The target was the polymerase nucleotidyl transferase domain-containing protein from Actinomycetota.

Target sequence: MDLRPGLHLDDEALAEFAVRNGIRRLSLFGSALRDDFGPDSDVDLLVEFEPDRIPGLLQIAAMELELEHLVGRQVELRTYDDLSRQFRDDVVRSARPLHAA

Starting minibinder: SSEYEKADFREIMKAFVNVLMNKDLDPEEREKKFQILMKVVKKLKEREIRIYAETKDFTEEEIEKLKEFFESQGFEAYIEDGYLILRYRKENQ

Co-folded model of the target and the binder:
């Protein structure tokens, strides 16, 4: 799939990654959805994990590195609870779904 | 976010020691592990997470190497009551 013009992600590779890592939902949010996305912008991904498979900080960092290889850009994984309480419901509402289990 | 911080600190510090001090680590594996650990450093800075690691889990040399490394990354590092404490303050940078 194209996350945006010039930024591609293999659907099959993403699905395999998500299943292996206990990911229920993965969505694109942040500057990748807007016109201010530039060459140095991170790709922001909203992730929901299976409740019995919540990863630690090392595992999150390893997932981000693997996703960077798949996307070709730096990746930031965020959960709903990681987001600002003021804005997180708006983020969820506007996020573009990439994977759902 | 805070739920995985406490469970990880000992594991994170051991991972740093392994990358920084293990002479037998394969160079390709060392580079991959270092990249992962640098992403951890970035997250610790962004969230201003204060780290506590029990010094009893490490040798004196390991503690000094950890302190040196994190100071090079802009952290304040000190030992208090048997803990290595690491703190990053955006205002001091």
């Amino acid at each position: 799939m194209d996350l945006r013009p010039g930024l591609h992600l293999d659907d099959e590779a993403l699905a395999e990654f998500a299943v292996r890592n206990g990911i229920r939902r993965l969505s694109l949010f942040g500057s990748a959805l807007r016109d201010d996305f530039g060459p140095d912008s991170d790709v922001d991904l909203l992730v929901e994990f299976e409740p019995d498979r919540i990863p630690g900080l090392l595992q999150i960092a390893a997932m981000e590195l693997e996703l960077e290889h798949l996307v070709g850009r730096q990746v930031e994984l965020r959960t709903y609870d990681d987001l600002s309480r003021q804005f997180r419901d708006d983020v969820v509402r506007s996020a573009r779904p990439l994977h759902a289990a | 976010s805070s739920e995985y911080e406490k469970a990880d600190f000992r594991e994170i510090m051991k991972a740093f020691v392994n990358v920084l001090m293990n002479k037998d680590l394969d160079p390709e594996e060392r580079e991959k592990k270092f990249q992962i650990l640098m992403k951890v450093v970035k997250k610790l800075k962004e969230r201003e997470i204060r780290i506590y690691a029990e010094t009893k889990d490490f040798t004196e040399e390991e503690i000094e190497k950890l302190k040196e490394f994190f100071e090079s990354q802009g952290f304040e590092a000190y030992i208090e009551d048997g803990y290595l404490i690491l703190r990053y303050r955006k205002e001091n940078q």

Every structure and binding effect described here was computed rather than measured.

The first trial, E11A/L44K, was flagged as probably binding far more loosely than the starting design, which served as the first parent sequence. On the binder's first helix, E11 had rested against target L58, and on its second helix, L44 had grazed target L57. The variant could not be placed reliably on the target. Shortening one side chain and adding a charge near these two leucines may have spoiled a hydrophobic fit, but the effects could not be separated.

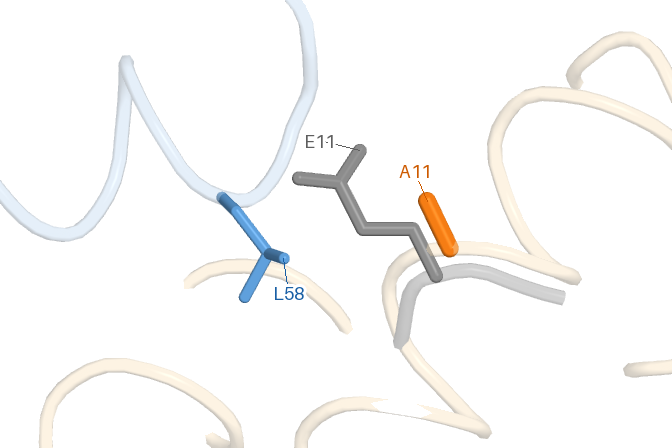
E11A near target L58, with the variant laid onto the parent's pose; in close-ups, the old side chain is gray, the new one orange and target residues blue. Each close-up shows one of several predicted models, with close polar atoms joined by dashes; only those that persist from model to model count as bonds in the text.

Computationally, the binder carrying E46S bound comparably to the parent sequence. E46, on the second helix, had held its negative charge close to target E76, whereas serine only brushed that residue. Binder K39 gained a hydrogen bond to the backbone of target V75 and binder K42 gained one to target Q74, while binder Y4 lost contact with target L57. Removing an apparent repulsion brought no net benefit, and E46 was retained.

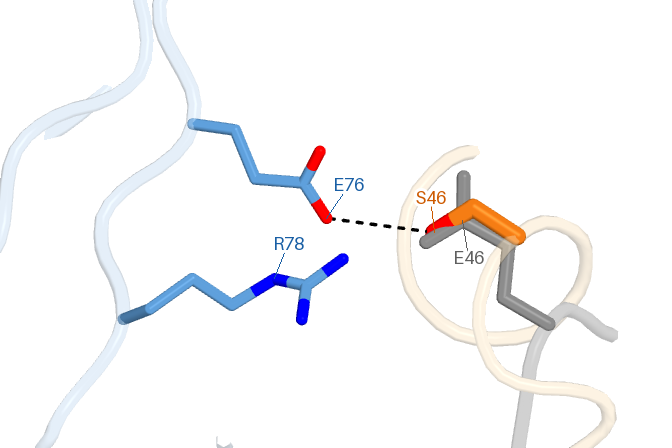
E46S, shown with target E76 and R78.

Our model estimated that E11D/I36S greatly diminished binding. I36, on the second helix, had nestled against target A61 and A62, which serine only skimmed. The shorter aspartate at binder position 11 likewise scarcely reached target L58. Binder K43 gained contact with target I60, but both changes withdrew carbon from a nonpolar surface, and either could have caused the loss.

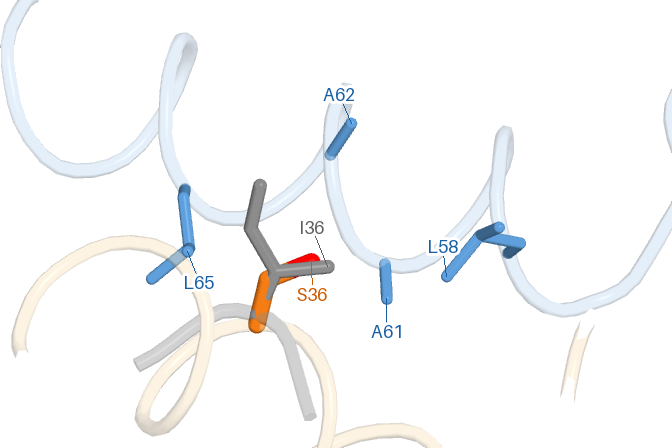
I36S, shown with target L58, A61, A62 and L65.

When Q35K/L66I was introduced, the predicted complex was tighter. Q35, on the second helix, had made only glancing contact with target L65, whereas lysine lay against it. Lysine has a long hydrocarbon stem that can cover a leucine while its charged tip stays in water. Binder position 66, on the third helix, had no consistent target contact before or after, making Q35K the likelier contributor, though it was not tested alone. Both changes entered the parent sequence.

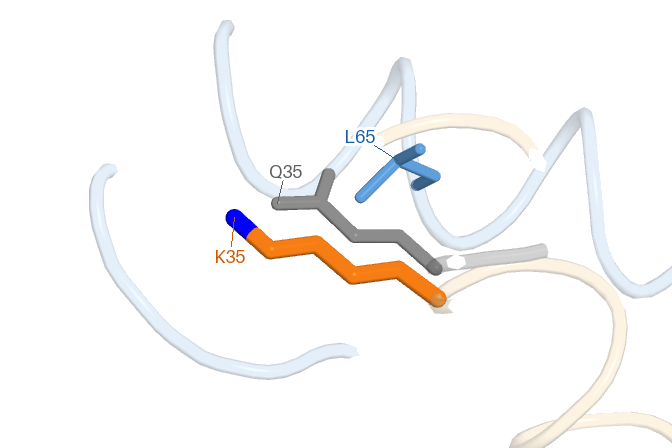
Q35K, shown with target L65.

K43H/R47Y, both on the second helix, came out as probably indistinguishable from the new parent sequence. K43 had leaned on target L57 and I60 and formed a salt bridge with target E64. Histidine kept the L57 contact and hydrogen-bonded to E64. At binder position 47, a salt bridge with target D82 gave way to a hydrogen bond with target R78. The new contacts may have compensated, or the old ones may have contributed little. Neither change was kept.

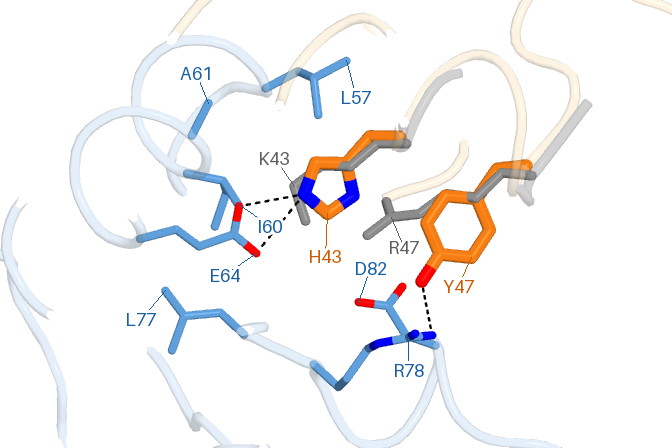
K43H/R47Y, shown with target residues including L57, I60, E64, R78 and D82.

In the computation, the binder carrying D8S/R47E bound much less favorably than the parent sequence. D8, on the first helix, had sat against target G56 and hydrogen-bonded to the backbone of target L57. Serine held neither contact, and glutamate at binder position 47 gave up the salt bridge with target D82. Losing the backbone bond and reversing a charge near an acidic residue were both plausible causes.

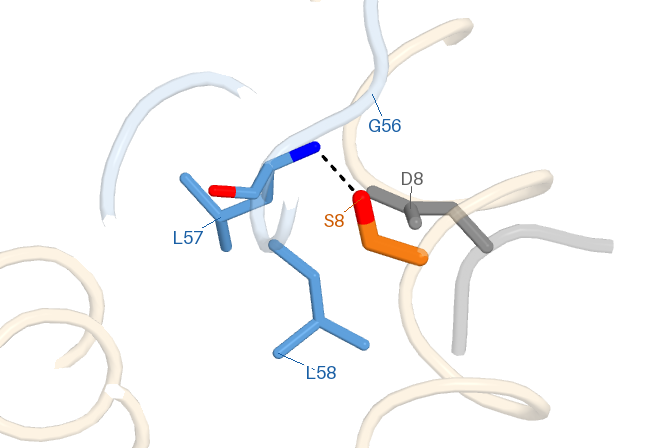
D8S, shown with target G56, L57 and L58.

The model estimated that D8E boosted binding. Glutamate preserved both the contact with target G56 and the hydrogen bond to the backbone of target L57, and binder E11 now settled against target L58, as it had in the starting design. The extra methylene may have let the carboxylate reach the backbone while the first helix sat more comfortably. D8E joined Q35K/L66I in the parent sequence.

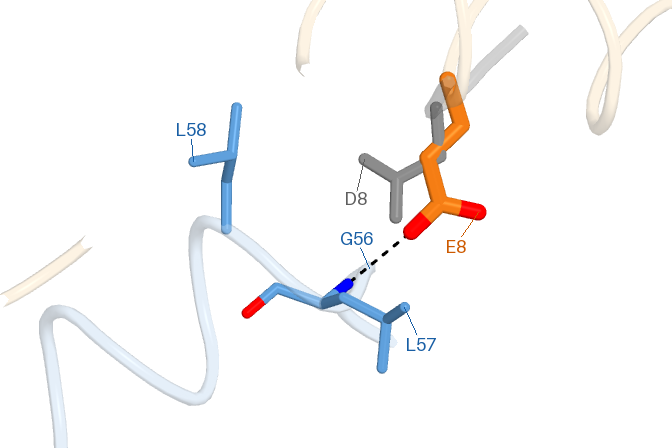
D8E, shown with target G56, L57 and L58.

With K43R/K90P introduced, the modelled complex was about as tight as before. K43 had lain across target L57, I60 and A61 and paired with target E64. Arginine gave up I60 and A61 but added a salt bridge with target D82 and a hydrogen bond to the backbone of target L77. Binder R47 also came near the like charge of target R78, so gains and costs may have cancelled. Position 90, in a binder loop, stayed out of the interface. The parent sequence was retained.

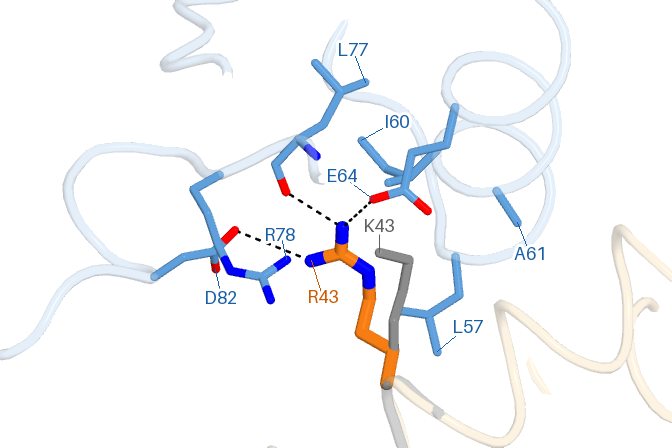
K43R, shown with target residues including L57, E64, L77 and D82.

S2R was flagged as probably no different from the parent sequence. Neither serine nor arginine at this position, near the beginning of the first helix, made lasting contact with the target. The added charge apparently had no partner, and the change was dropped.

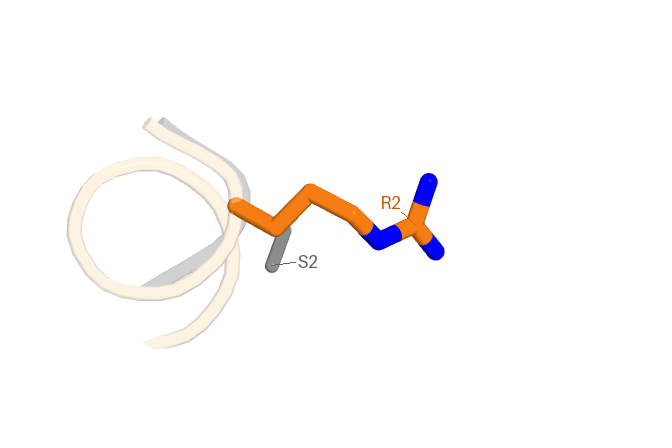
S2R, with no target residue close enough to be drawn.

Computationally, the binder combining S2R/K43R bound about as well as the parent sequence. R2 again found no partner. R43 again touched target L57, bridged to target E64 and D82 and bonded to the backbone of target L77, while binder E11 lost its contact with target L58. A richer polar network once more gave no predicted advantage, and the pair was set aside.

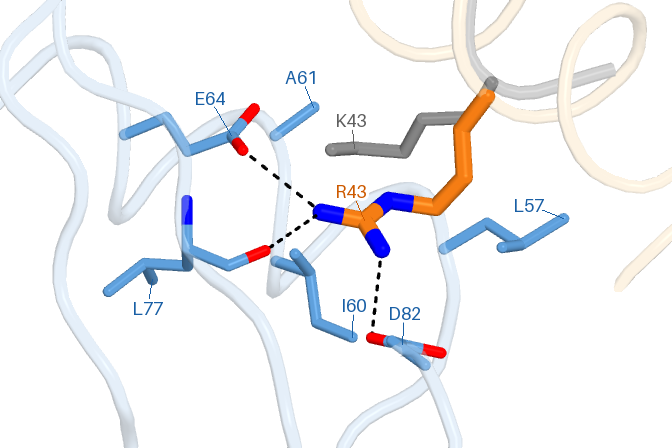
K43R, shown with target L57, I60, A61, E64, L77 and D82.

By the model's estimate, K43E left binding essentially unchanged. Glutamate surrendered lysine's contacts with target L57, I60, A61 and E64 and formed a salt bridge with target R78 instead. Both acidic and basic target residues lay within reach of this position, which may explain why it tolerated even a charge reversal. The parent sequence kept its lysine.

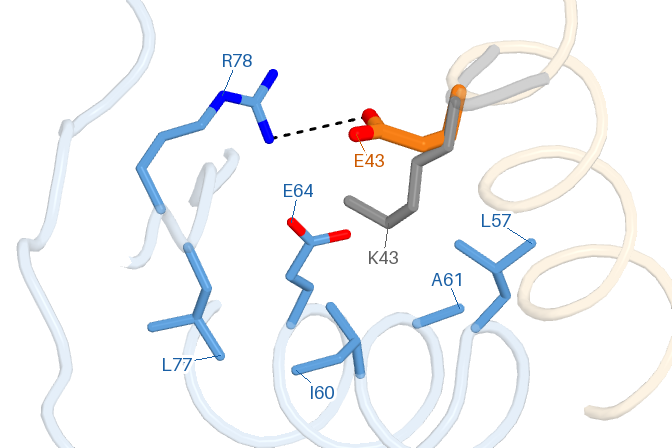
K43E, shown with target residues including L57, I60, E64 and R78.

When I12F/I49K was introduced, the predicted complex was weaker. I12, on the first helix, had lightly touched target L57 and L58, whereas phenylalanine brushed only L58. In a binder loop, I49K removed another faint contact with L57. Binder I36 also lost target A61, and binder K43 lost target L57. Although new hydrogen bonds appeared elsewhere, the bulky ring or the new charge may have shifted the binder on the hydrophobic surface.

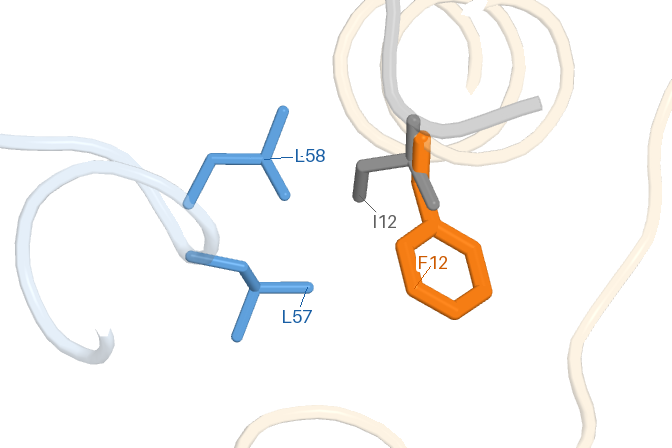
I12F, shown with target L57 and L58.

I12L/E46I registered as probably looser than the parent sequence. Leucine made fuller contact with target L58, and isoleucine at binder position 46 removed the like charge beside target E76. Their neighbours fared less well: binder E11 lost target L58, binder K42 lost its salt bridge with target E76, and binder R47 approached positively charged target R78. Binder K39 did gain a salt bridge with target E64, and these mixed contacts did not clearly explain the decline.

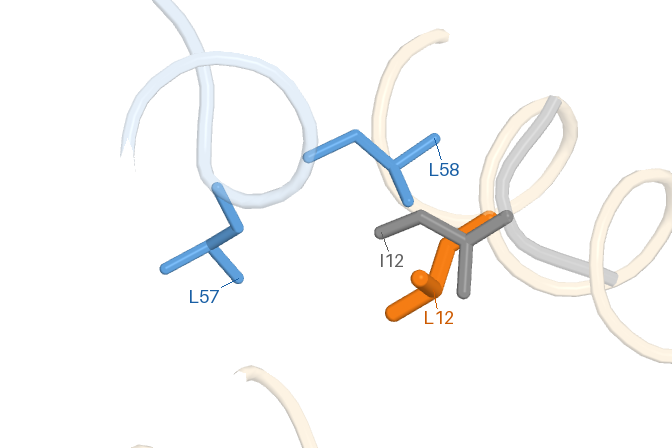
I12L, shown with target L57 and L58.

The binder carrying T55A was computed to bind comparably to the parent sequence. This loop position engaged the target neither as threonine nor as alanine, which was consistent with the lack of effect. The change was not carried forward.

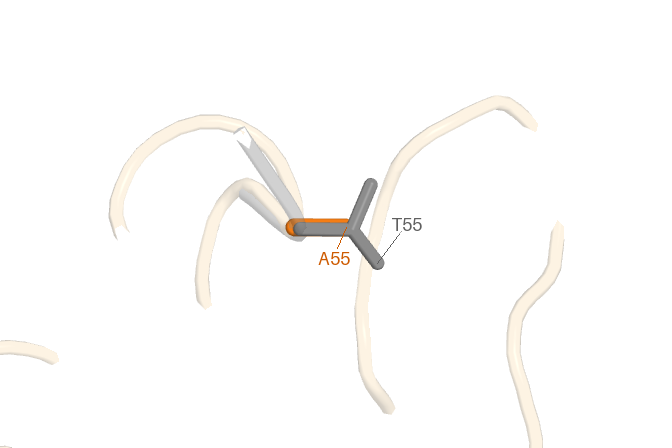
T55A, with no target residue near enough to be drawn.

Our model estimated that L37V/R47T made no real difference to binding. On the second helix, valine lost leucine's slight contact with target L58, and threonine lost arginine's salt bridge with target D82. Binder A15 replaced binder E11 against L58, binder K39 paired with target E64, and binder V40 slipped off target L57. The D82 bridge thus seemed dispensable, at least in this combination, which pointed toward D8S as a cause of the earlier D8S/R47E loss. The parent sequence stood.

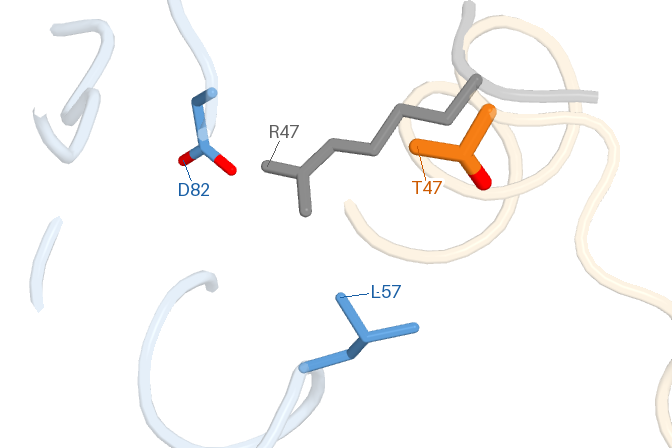
R47T, shown with target L57 and D82.

Once V40E/R47Y was introduced, the predicted complex was far weaker. V40, on the second helix, had fitted against target L57 and L58, and no trustworthy arrangement of the complex emerged for the variant. Burying a carboxylate against leucines strips away its water without supplying a polar partner. Since R47Y had been tolerated alongside K43H, V40E was the likelier cause, though this trial did not isolate it.

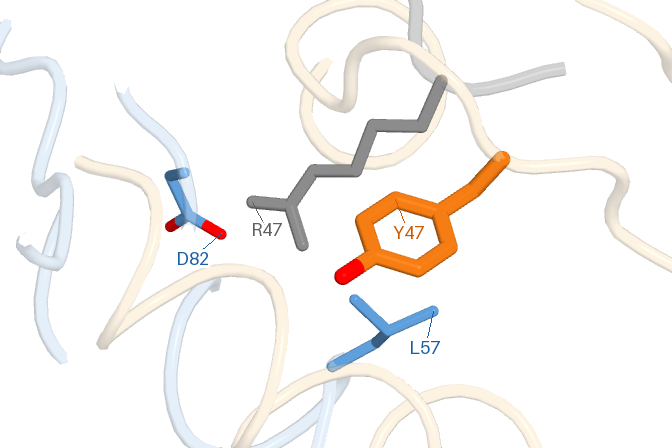
R47Y near target L57 and D82, with the variant laid onto the parent's pose.

K42A was flagged as probably indistinguishable from the parent sequence. Alanine removed a salt bridge between the second helix and target E76. Meanwhile, binder K39 gained one with target E64, and binder V40 lost contact with target L57. The new bridge may have compensated, or the old one may have been worth little, as is common for charge pairs exposed to water. K42 stayed.

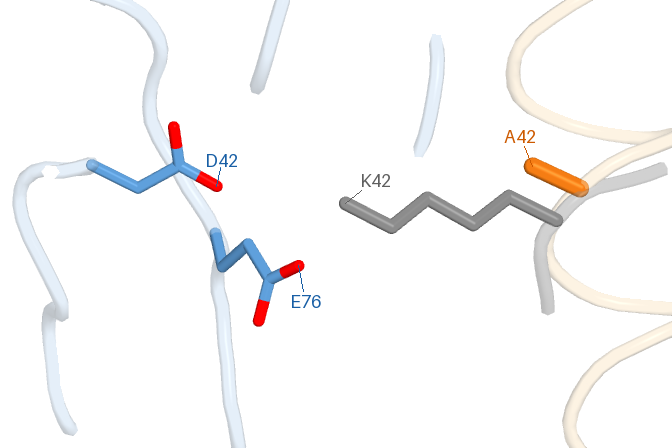
K42A, shown with target D42 and E76.

Computationally, the binder carrying V40I bound less favorably than the parent sequence. Isoleucine kept valine's contacts with target L57 and L58 and also reached target A61, but binder K43 lost its contact with L57. Because K43E had shed that same contact without penalty, crowding seemed the better explanation: a site that suited valine may have had no comfortable room for another carbon.

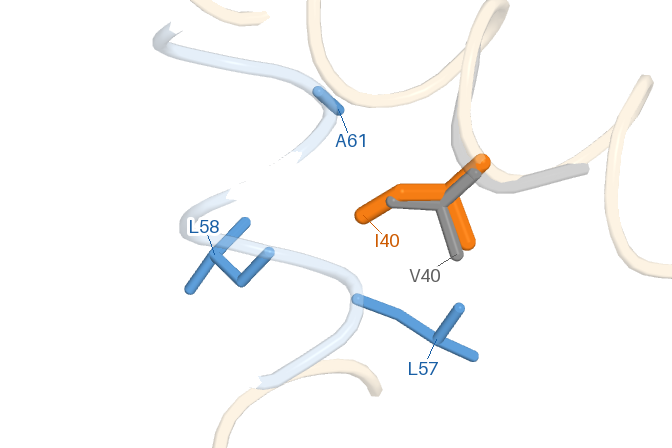
V40I, shown with target L57, L58 and A61.

The model estimated that E8I diminished binding. Isoleucine lost the contact with target G56, and its side chain could not hydrogen-bond to the backbone of target L57. Binder V40 also came away from L57, although binder K39 gained a salt bridge with target E64. Together with the earlier variants at position 8, this suggested that an acidic side chain reaching the target backbone helped seat the binder.

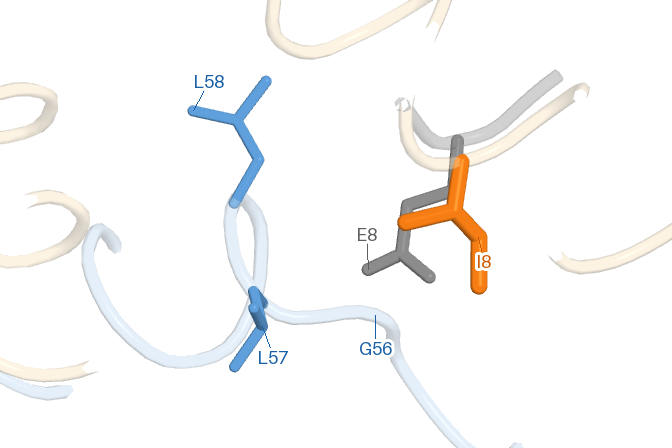
E8I, shown with target G56, L57 and L58.

The best design overall carried D8E/Q35K/L66I. It was predicted to bind better than the starting design, and its interface was modelled with confidence.

Final sequence: SSEYEKAEFREIMKAFVNVLMNKDLDPEEREKKFKILMKVVKKLKEREIRIYAETKDFTEEEIEKIKEFFESQGFEAYIEDGYLILRYRKENQ

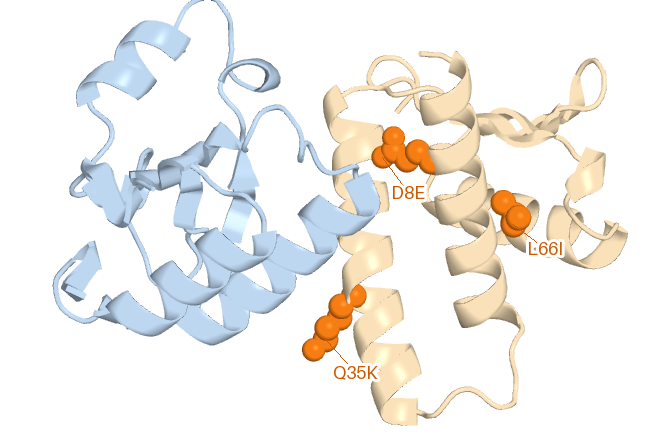
The whole final complex, with the target pale blue, the binder pale orange and the side chains changed by D8E/Q35K/L66I as orange spheres.

The predictions favored a binder that covered the target's nonpolar surface of L57, L58, I60, A61, A62 and L65 with closely fitted side chains while hydrogen-bonding to the backbone of L57. Binder position 8 supplied that bond, with glutamate preferred over aspartate or isoleucine. Binder position 40 did best with a compact hydrophobic residue, valine rather than isoleucine. Paired changes gave less direct support for a hydrophobic I36 over target A61 and A62, and for the long side chains of binder E11 and K35 against target L58 and L65, respectively.

Around that surface, binder K39, K42, K43 and R47 paired with target E68, E76, E64 and D82, respectively. Binder positions 42, 43 and 47 accepted other side chains, and neither adding salt bridges nor relieving the like charge at binder E46 improved predicted binding. The predictions argued against removing the acid at binder position 8 or enlarging V40. From changes tested only in pairs, they also cautioned against shortening binder residues 11 and 36, replacing binder I12, and placing new charges at binder positions 40, 44 or 49, beside the target's leucines.